Changing a nanobody against a PC4 domain protein

Our target is the transcriptional coactivator p15 (PC4) C-terminal domain-containing protein.

Here is the target sequence: MDYKIIEELATLSTDSKGRKKKLIKISWYGKEPGYEIRTFDKDGTPLKRAMLTEDEYQELAKFMIGNY

And here is the starting nanobody: QVQLQESGGGLVQAGGSLRLSCAKSGRGVTINLMGWFRQAPGKEREFVAAIFWSGGSANYADSVKGRFTILRDKGMNTAYLQMNSLEPEDTAVYYCAANGYNDRRGKSENFWGQGTQVTVSS

Backbone model:
């Protein structure tokens, strides 16, 4: 996997198998960073993701803090 | 038990400045982000600003951009809202809010402060 996590913005949950869901800023293959909600296994291996546009990220941050 | 304690509200003349503080106390929760909402009489509570705790990325409501600045001090577990160029329309109760990850429960949780009054007179 050729990626660089620029920032781990938030940890959202951990399931019974130790998998963590996080909001992250990440760069793939040296490209311009983007935002994702991504699941990681207990060993830190990236699993499934949902990509976010800049606008979606901005709105999600508002909802996370206070049910906007 | 996590608690948010606001301070710094008060009465100020239009064009003036105030700085709000919000200190987190209690253990067992790692802050994801902290911020402020405000509620004026007869209006719905609205988002003002938030800051992501790890990297300091900030988000602002359009109505306060350029006038308000949100900051955090990770060592003091405290967020600050610097409010400049205050207008009468900024009069409201300002509520500190936080989203934090509870490792023991395996999920994030939301917390609110009690609110602090900001009154901007002409």
């Amino acid at each position: 996997m050729d990626y660089k996590i620029i920032e781990e913005l938030a940890t959202l949950s951990t399931d019974s198998k130790g998998r963590k869901k996080k909001l992250i800023k990440i760069s793939w293959y040296g490209k311009e960073p983007g935002y994702e909600i991504r699941t990681f296994d207990k060993d830190g291996t990236p699993l499934k993701r949902a990509m976010l546009t800049e606008d979606e990220y901005q709105e999600l941050a508002k909802f996370m803090i206070g049910n906007y | 038990q996590v608690q948010l304690q606001e301070s710094g509200g008060g009465l100020v003349q239009a064009g003036g400045s105030l700085r709000l503080s919000c200190a987190k106390s209690g253990r067992g929760v790692t802050i994801n982000l902290m911020g402020w909402f405000r509620q004026a009489p007869g209006k719905e509570r609205e988002f003002v600003a938030a800051i992501f705790w790890s990297g300091g990325s900030a988000n602002y409501a359009d109505s306060v951009k350029g006038r308000f600045t949100i900051l955090r001090d990770k060592g003091m577990n405290t967020a600050y809202l610097q409010m400049n160029s205050l207008e009468p329309e900024d009069t409201a109760v300002y509520y500190c809010a936080a989203n934090g990850y509870n490792d023991r429960r395996g999920k994030s949780e939301n917390f609110w402060g009690q609110g602090t009054q900001v009154t901007v007179s002409s």

Nothing here is measured in an experiment; the structures and the effects on binding are all computational predictions.

We begin with step 1, numbering residues sequentially along each chain. Should the binder carry p.Asn32Gln/p.Gly106Ala, its predicted affinity rises. In CDR1, Gln32 keeps the asparagine's contact with target Ala10 and its hydrogen bond to the Thr11 backbone, and the longer side chain also rests against Thr11. In CDR3, Ala106 trades a backbone hydrogen bond to target Thr14 for packing, while binder Ser108 loses its bond to target Leu12. Binder Asn59 also gains contact with target Tyr57. The added packing may outweigh the lost bonds, though we cannot credit either change alone. This becomes the incumbent, the design we build on.

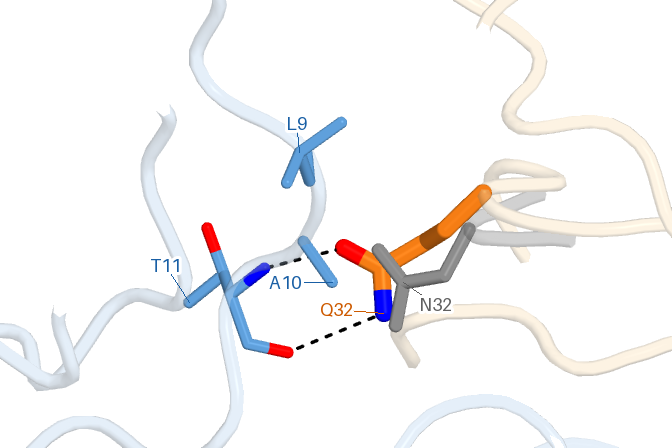
Here is p.Asn32Gln beside target Leu9, Ala10 and Thr11, with the old side chain gray, the new one orange and the target's residues blue. Dashes in these pictures mark polar contacts in a single prediction; some don't hold up in repeat predictions, and the text doesn't count them.

In step 2 we consider p.Gly55His/p.Lys107Trp, and predicted binding worsens sharply. In CDR2, His55 leans on target Glu7 but gives up the backbone hydrogen bond that glycine makes to it. Trp107 in CDR3, like the lysine, only grazes the target near Leu12. Two bulky rings seem to buy very little, and we keep the incumbent.

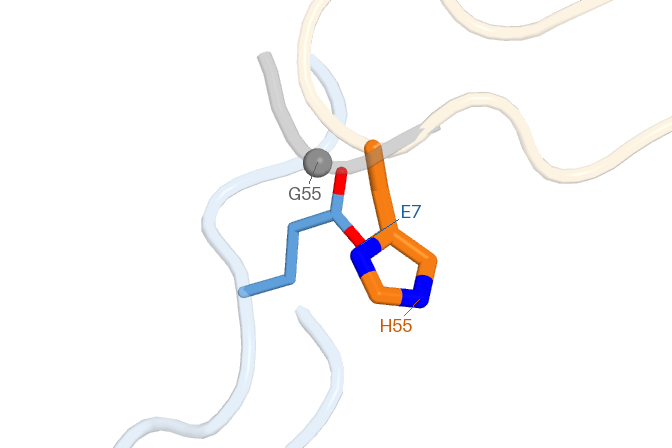
We see p.Gly55His next to target Glu7.

Under p.Ala106Ser, step 3, modelled binding is about the same. Alanine sits against target Thr14, whereas serine merely brushes Ser13 and Thr14. That small contact apparently matters little, and with nothing gained, Ala106 stays.

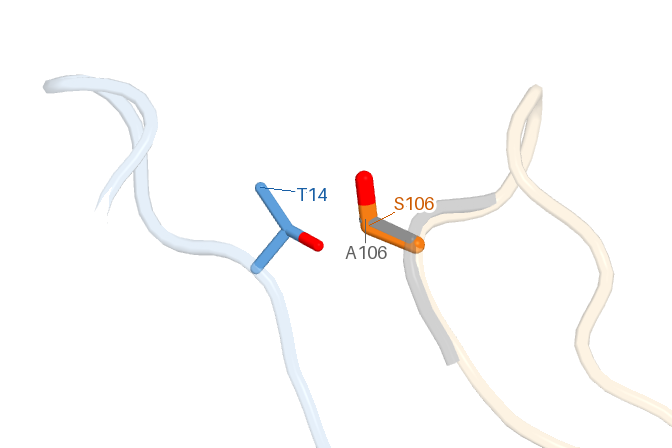
This view shows p.Ala106Ser with target Thr14.

Should we make p.Ser57Thr, step 4, recognition of the target is expected to improve. This CDR2 residue keeps its side-chain hydrogen bond to target Glu7, adds one from its backbone, and reaches target Lys25. Nearby, binder Ser54 bonds to target Glu7 and Glu8, and binder Gly56 to Glu7. Threonine retains the hydroxyl while its branch restricts motion, so it may steady the loop against the target's strands. We carry Thr57 forward.

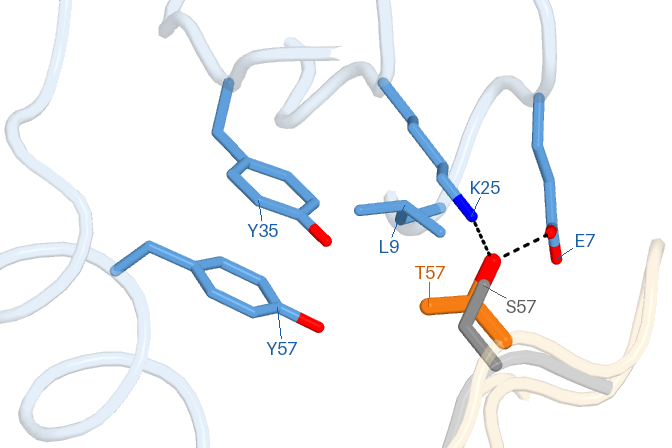
Around p.Ser57Thr are target Glu7, Leu9, Lys25, Tyr35 and Tyr57.

Step 5, p.Ser54Asn/p.Tyr101Trp: computed binding deteriorates versus the incumbent. Asn54 loses the serine's hydrogen bonds to target Glu7 and Glu8. In CDR3, Trp101 still lies along target Thr11 to Ser13, but it lacks the tyrosine's hydroxyl and no longer bonds to Thr14. Either loss could be responsible, and we adopt neither change.

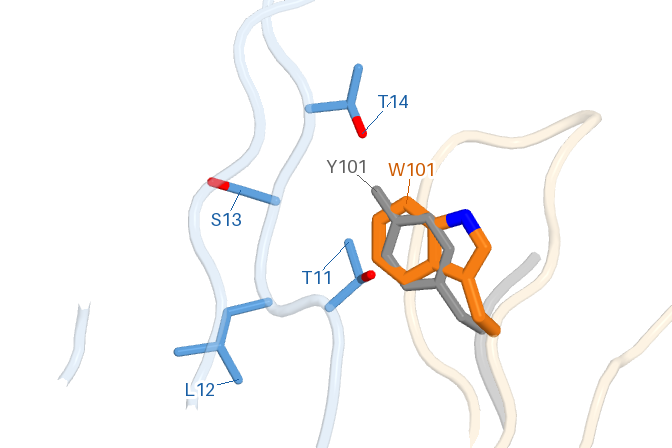
Here p.Tyr101Trp appears with target Thr11, Leu12, Ser13 and Thr14.

At step 6, should the binder carry p.Ser54Lys/p.Ala58Pro, its predicted affinity rises. Ala58 has no lasting contact with the target, but Pro58 makes a backbone hydrogen bond to Gln58 on the target's helix. Lys54 only skims target Glu7 to Leu9, with no salt bridge, and binder residues 54, 55 and 57 all lose their bonds to Glu7. Meanwhile, binder Leu33 gains packing against target Ala61 and Met64, and binder Phe37 against target Asn67. Perhaps proline stiffens CDR2 and helps seat the binder on the helix, though the pair is not separated. Both changes enter the incumbent.

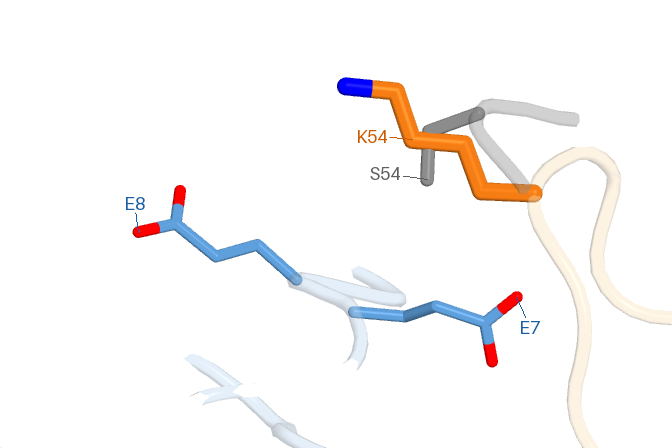
We see p.Ser54Lys beside target Glu7 and Glu8.

Step 7 concerns p.Leu33Tyr/p.Asn110Leu, and predicted binding is far worse. In the incumbent, Leu33 of CDR1 nestles against target Ala61, Met64 and Ile65, and Asn110 of CDR3 bonds to the Met64 backbone. The variant cannot be placed reliably on the target, so we have no new contacts to read. Tyrosine may crowd the helix, and a leucine side chain cannot make that hydrogen bond. The incumbent stands.

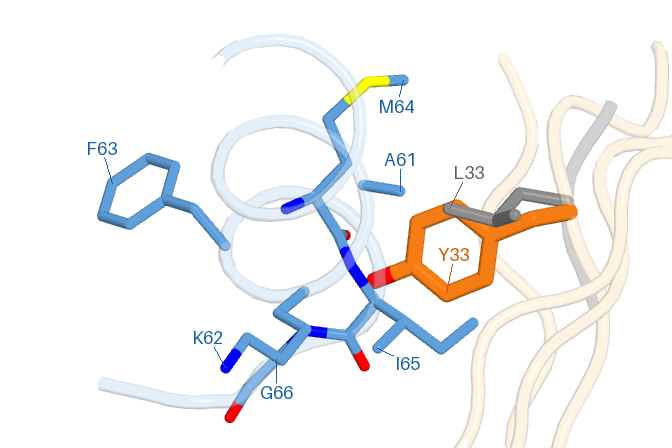
With the variant laid onto the earlier design's pose, p.Leu33Tyr is shown with target Ala61 through Gly66.

Under p.Leu33Thr/p.Asn99Leu, step 8, modelled binding is severely impaired. Again, no trustworthy arrangement of the complex emerges. We can only infer that threonine offers the helix less hydrophobic surface than Leu33, and that leucine forfeits the hydrogen bond from Asn99 in CDR3 to the backbone of target Met64. We set both aside.

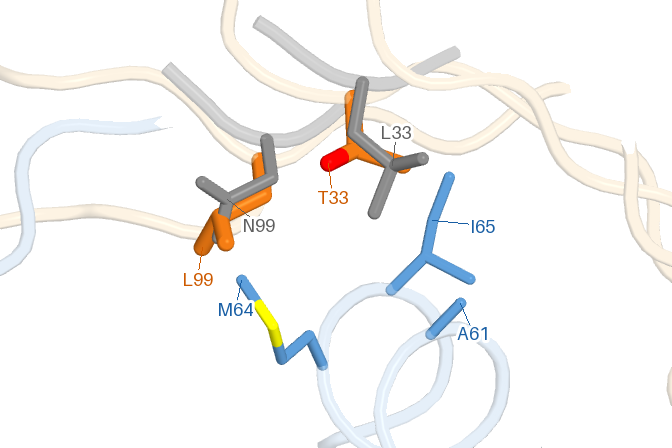
This is p.Leu33Thr/p.Asn99Leu with target Ala61, Met64 and Ile65.

Should we make p.Gly56Val, step 9, predicted recognition deteriorates greatly. Gly56 in CDR2 lightly touches target Glu7, Leu9, Tyr35 and Tyr57. Valine gains a backbone hydrogen bond to Glu7, and CDR3 gains backbone bonds too. However, the binder's framework residues Phe37 and Phe47 leave target Asn67, and its Phe52 leaves target Ala10. This single change suggests that the loop needs glycine's small size or backbone freedom, and that extra hydrogen bonds need not mean a better fit. Glycine stays.

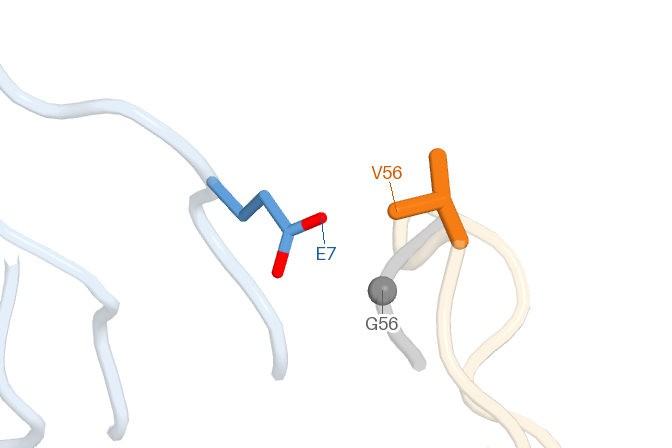
With the old binder laid onto the new pose, p.Gly56Val appears beside target Glu7.

Step 10, p.Gln32Tyr/p.Asn102Asp: computed binding falls far below the incumbent's. Tyr32 keeps the glutamine's contacts with target Ala10 and Thr11, and binder residue 102 in CDR3 has no stable contact in either form. These local contacts do not explain the result, although elsewhere the binder's phenylalanines again slip off target Asn67 and Ala10. We drop the pair.

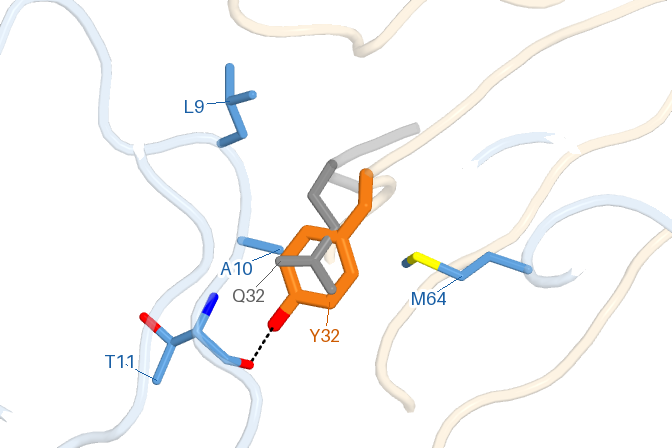
Around p.Gln32Tyr are target Leu9, Ala10, Thr11 and Met64.

Should the binder carry p.Leu33Gln/p.Ala97Val, step 11, its affinity is expected to fall. Gln33 adds a hydrogen bond to the backbone of target Ala61 but loses the leucine's packing against Met64. Val97, at the base of CDR3, meets target Ile65 just as alanine does. A polar amide may suit this hydrophobic patch poorly, or valine may be too bulky. The incumbent remains.

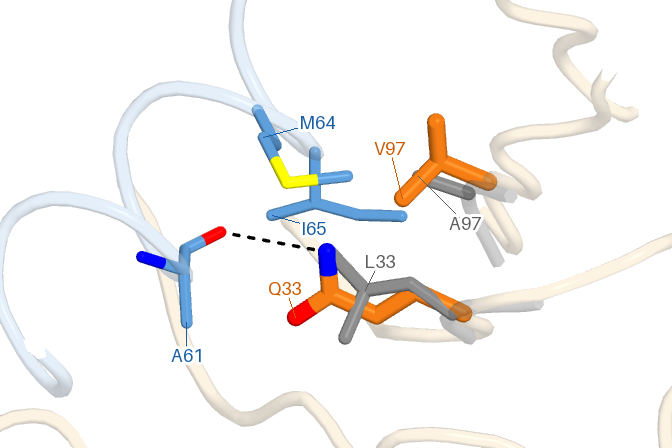
We see p.Leu33Gln/p.Ala97Val with target Ala61, Met64 and Ile65.

In step 12 we turn to p.Phe52Trp/p.Asn59Lys, and predicted binding worsens greatly. Phe52 in CDR2 spans the target's strands and helix, touching Leu9, Ala10, Leu23, Tyr57, Ala61 and Met64. Tryptophan gains a hydrogen bond to Tyr57 but lets go of Leu9 and Ala10. Binder Lys59 exchanges the asparagine's hydrogen bonds to target Gln58 for a salt bridge with target Glu59. The new polar contacts seem not to repay the losses, and we keep neither change.

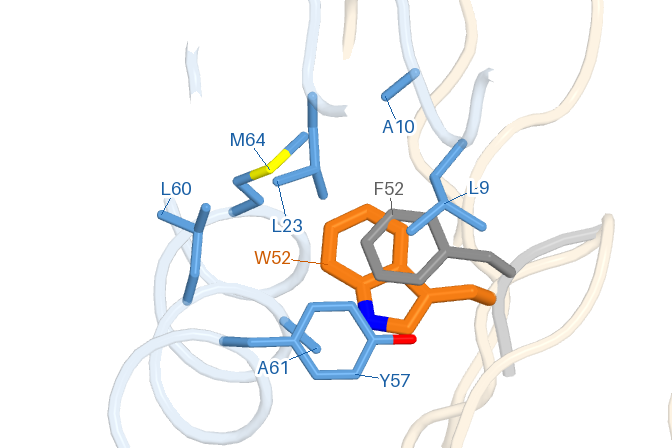
Here p.Phe52Trp is shown among target Leu9, Ala10, Leu23, Tyr57, Leu60, Ala61 and Met64.

Under p.Asn99Val/p.Asp103Glu, step 13, modelled binding is badly impaired. Val99 presses against target Met64 and Ile65 but cannot make the asparagine's bond to the Met64 backbone. Glu103, also in CDR3, preserves the salt bridge with target Lys20. That points toward position 99, since backbone groups at the end of a helix often need a polar partner, but we cannot rule out the longer acid. Asn99 and Asp103 stay.

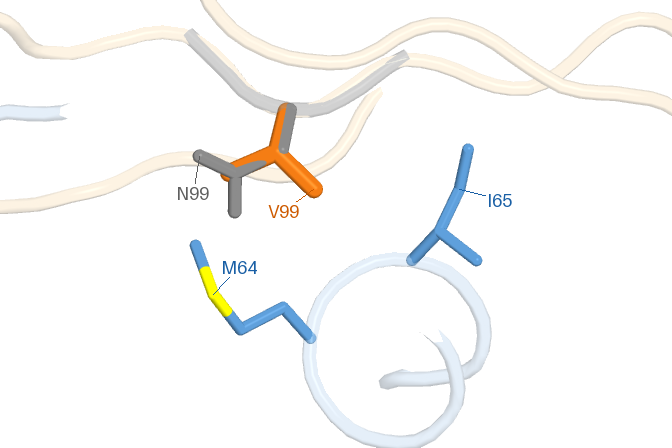
This view shows p.Asn99Val beside target Met64 and Ile65.

Should we make p.Leu33Tyr/p.Thr57Ser, step 14, recognition is predicted to deteriorate steeply. Tyr33 touches the same helix residues as leucine and bonds to the backbone of target Ala61, but binder Phe37 loses target Gly66 and Asn67, and binder Phe47 loses target Ile65. The larger ring may wedge the framework away. Ser57 also lacks the side-chain hydrogen bond that Thr57 now makes to target Tyr35. We retain the incumbent.

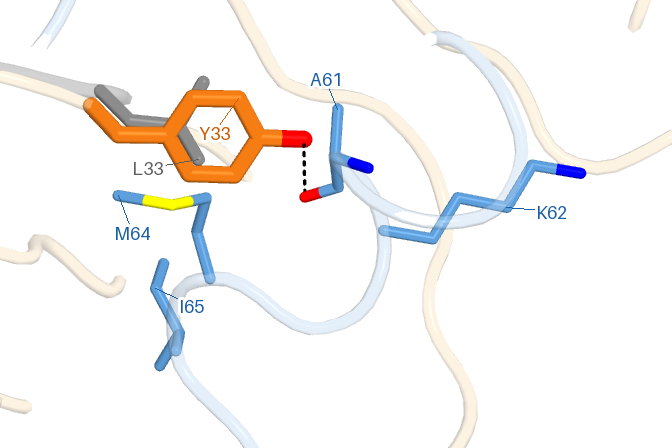
Around p.Leu33Tyr are target Ala61, Lys62, Met64 and Ile65.

Step 15, p.Leu33Ile/p.Ala97Gly: computed binding is much weaker than the incumbent's. Ile33 keeps the leucine's partners, while Gly97, without a methyl group, hardly reaches target Ile65. The salt bridge from binder Asp103 to target Lys20 disappears too. A gap beside Ile65, a looser CDR3 or isoleucine's different branching could each contribute, and neither change goes forward.

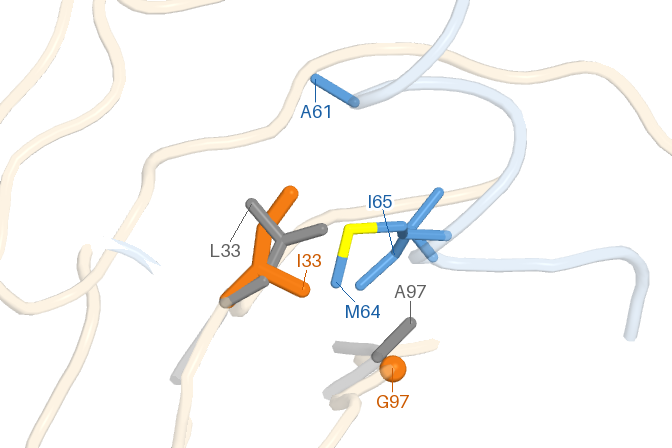
This is p.Leu33Ile/p.Ala97Gly with target Ala61, Met64 and Ile65.

At step 16, should the binder carry p.Ala50Leu/p.Gly56Tyr, its predicted affinity drops sharply. Ala50 in CDR2 touches target Ile65, and leucine extends to Ala61 and Lys62 as well. It seems to displace its neighbours, because binder Leu33 loses Ala61 and binder Phe47 loses Ile65. Tyr56 finds no lasting contact, and step 9 suggests that replacing this glycine is costly in itself. We discard the pair.

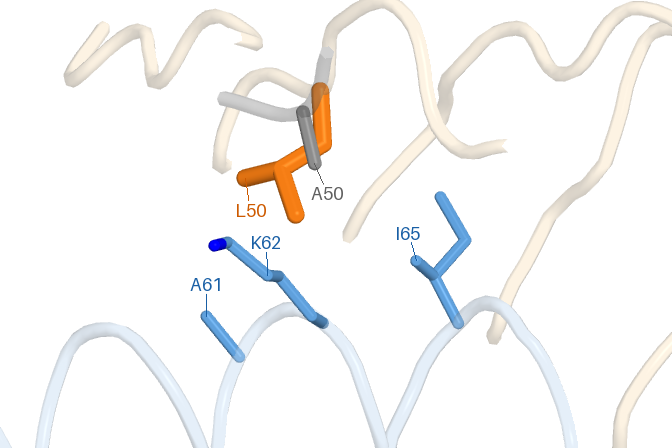
We see p.Ala50Leu beside target Ala61, Lys62 and Ile65.

Step 17 concerns p.Gln32Phe/p.Lys54Arg, and modelled binding becomes far worse. Phe32 still lies against target Ala10 but loses the hydrogen bond to the Thr11 backbone. Arg54, like lysine, only skims target Glu7 to Leu9. The missing bond may matter, yet the Tyr32 variant keeps it and also fares poorly. Both lose phenylalanine contacts with target Asn67 and Ala10, so a ring at position 32 may shift the binder. The incumbent holds.

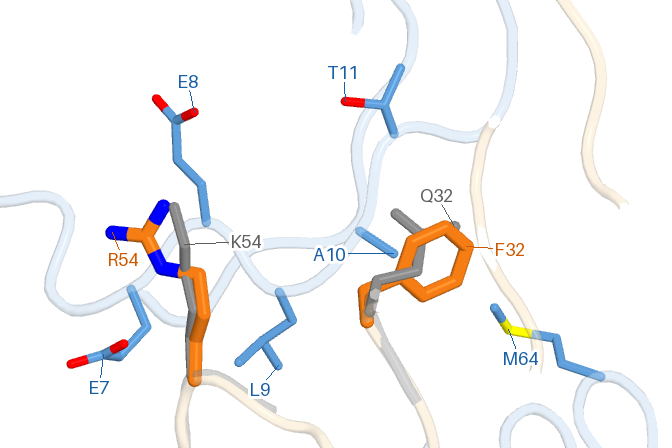
Here p.Gln32Phe/p.Lys54Arg appears with target Glu7 through Thr11 and Met64.

Under p.Gln32Met/p.Asn59Leu, step 18, predicted binding is impaired. Met32 rests on target Ala10 and Thr11, and Leu59 on target Gln58 and Ala61, but the amides' hydrogen bonds to Thr11 and Gln58 are gone. So is the salt bridge to target Lys20. Packing alone seems an inadequate substitute at one or both positions, and we keep the amides.

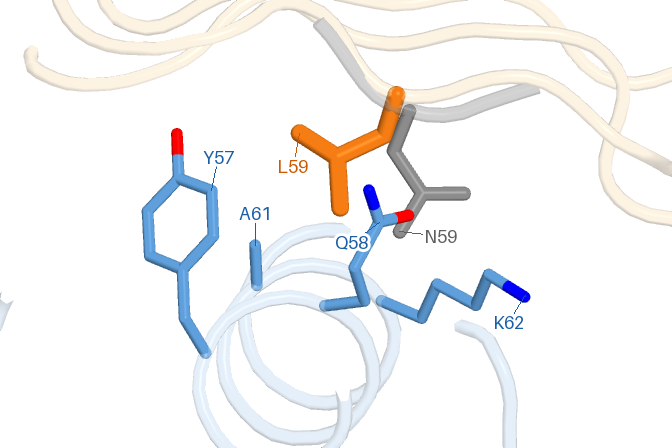
Around p.Asn59Leu are target Tyr57, Gln58, Ala61 and Lys62.

Should we make p.Asn59Arg, step 19, recognition is expected to deteriorate greatly. Arginine keeps the packing against target Gln58 and Lys62 and forms a salt bridge with target Glu59, but it loses the hydrogen bonds to Gln58 and brings its positive charge close to Lys62. Repulsion may add to the cost. Still, lysine, leucine and arginine at this position all lose the Gln58 bonds, which makes that loss the likelier common cause. Asn59 stays.

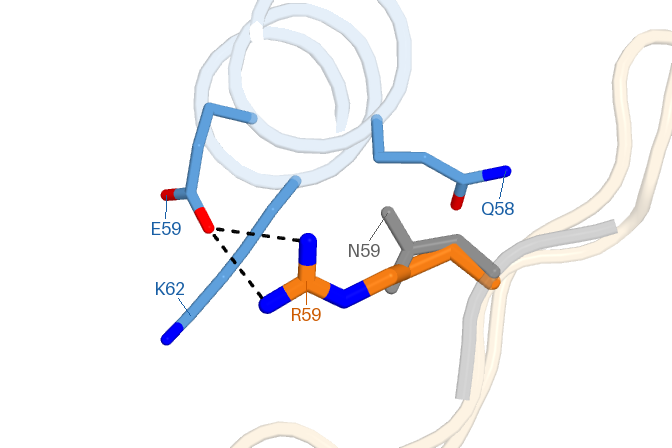
This view shows p.Asn59Arg with target Gln58, Glu59 and Lys62.

Our best design is therefore the incumbent from step 6, carrying p.Asn32Gln/p.Ser54Lys/p.Ser57Thr/p.Ala58Pro/p.Gly106Ala. It is predicted to bind far better than the starting nanobody, and its interface is modelled with confidence.

Here is its sequence: QVQLQESGGGLVQAGGSLRLSCAKSGRGVTIQLMGWFRQAPGKEREFVAAIFWKGGTPNYADSVKGRFTILRDKGMNTAYLQMNSLEPEDTAVYYCAANGYNDRRAKSENFWGQGTQVTVSS

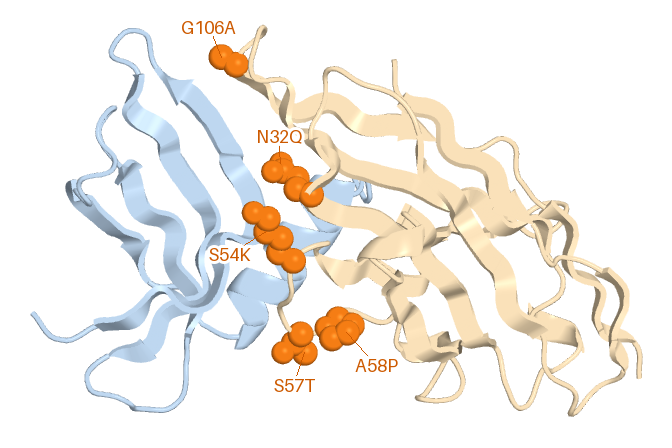
The whole final complex has the target in pale blue and the binder in pale orange, with side chains that differ from the start as orange spheres.

So what does this target want from a binder? The predictions favor a closely fitted hydrophobic surface around target Ala61, Met64 and Ile65. The binder supplies it with leucine at 33, small alanines at 50 and 97, framework phenylalanines at 37 and 47 that extend to target Asn67, and a phenylalanine at 52 that spans helix and strands.

Around that core, they favor polar side chains of the appropriate reach. Binder Gln32 bonds to the backbone of target Thr11, binder Asn59 to target Gln58, and binder Asn99 and Asn110 to the backbone of target Met64. Binder Tyr101 bonds to target Thr14, and binder Asp103 pairs with target Lys20. In CDR2 they favor Gly56, Thr57 and Pro58, the last adopted together with Lys54, while position 106 accepts alanine or serine. The evidence is cleanest for Gly56, Thr57 and Asn59, where single changes decide the outcome; most other preferences rest on paired changes.

The predictions argue against adding a side chain at binder position 56, placing a long positive residue at 59, putting aromatic rings at 32 or 33, resizing the residues around target Ile65, and replacing hydrogen-bonding amides with hydrophobic groups. In these models, a new hydrogen bond or salt bridge seldom pays when the packing around the target's helix loosens with it.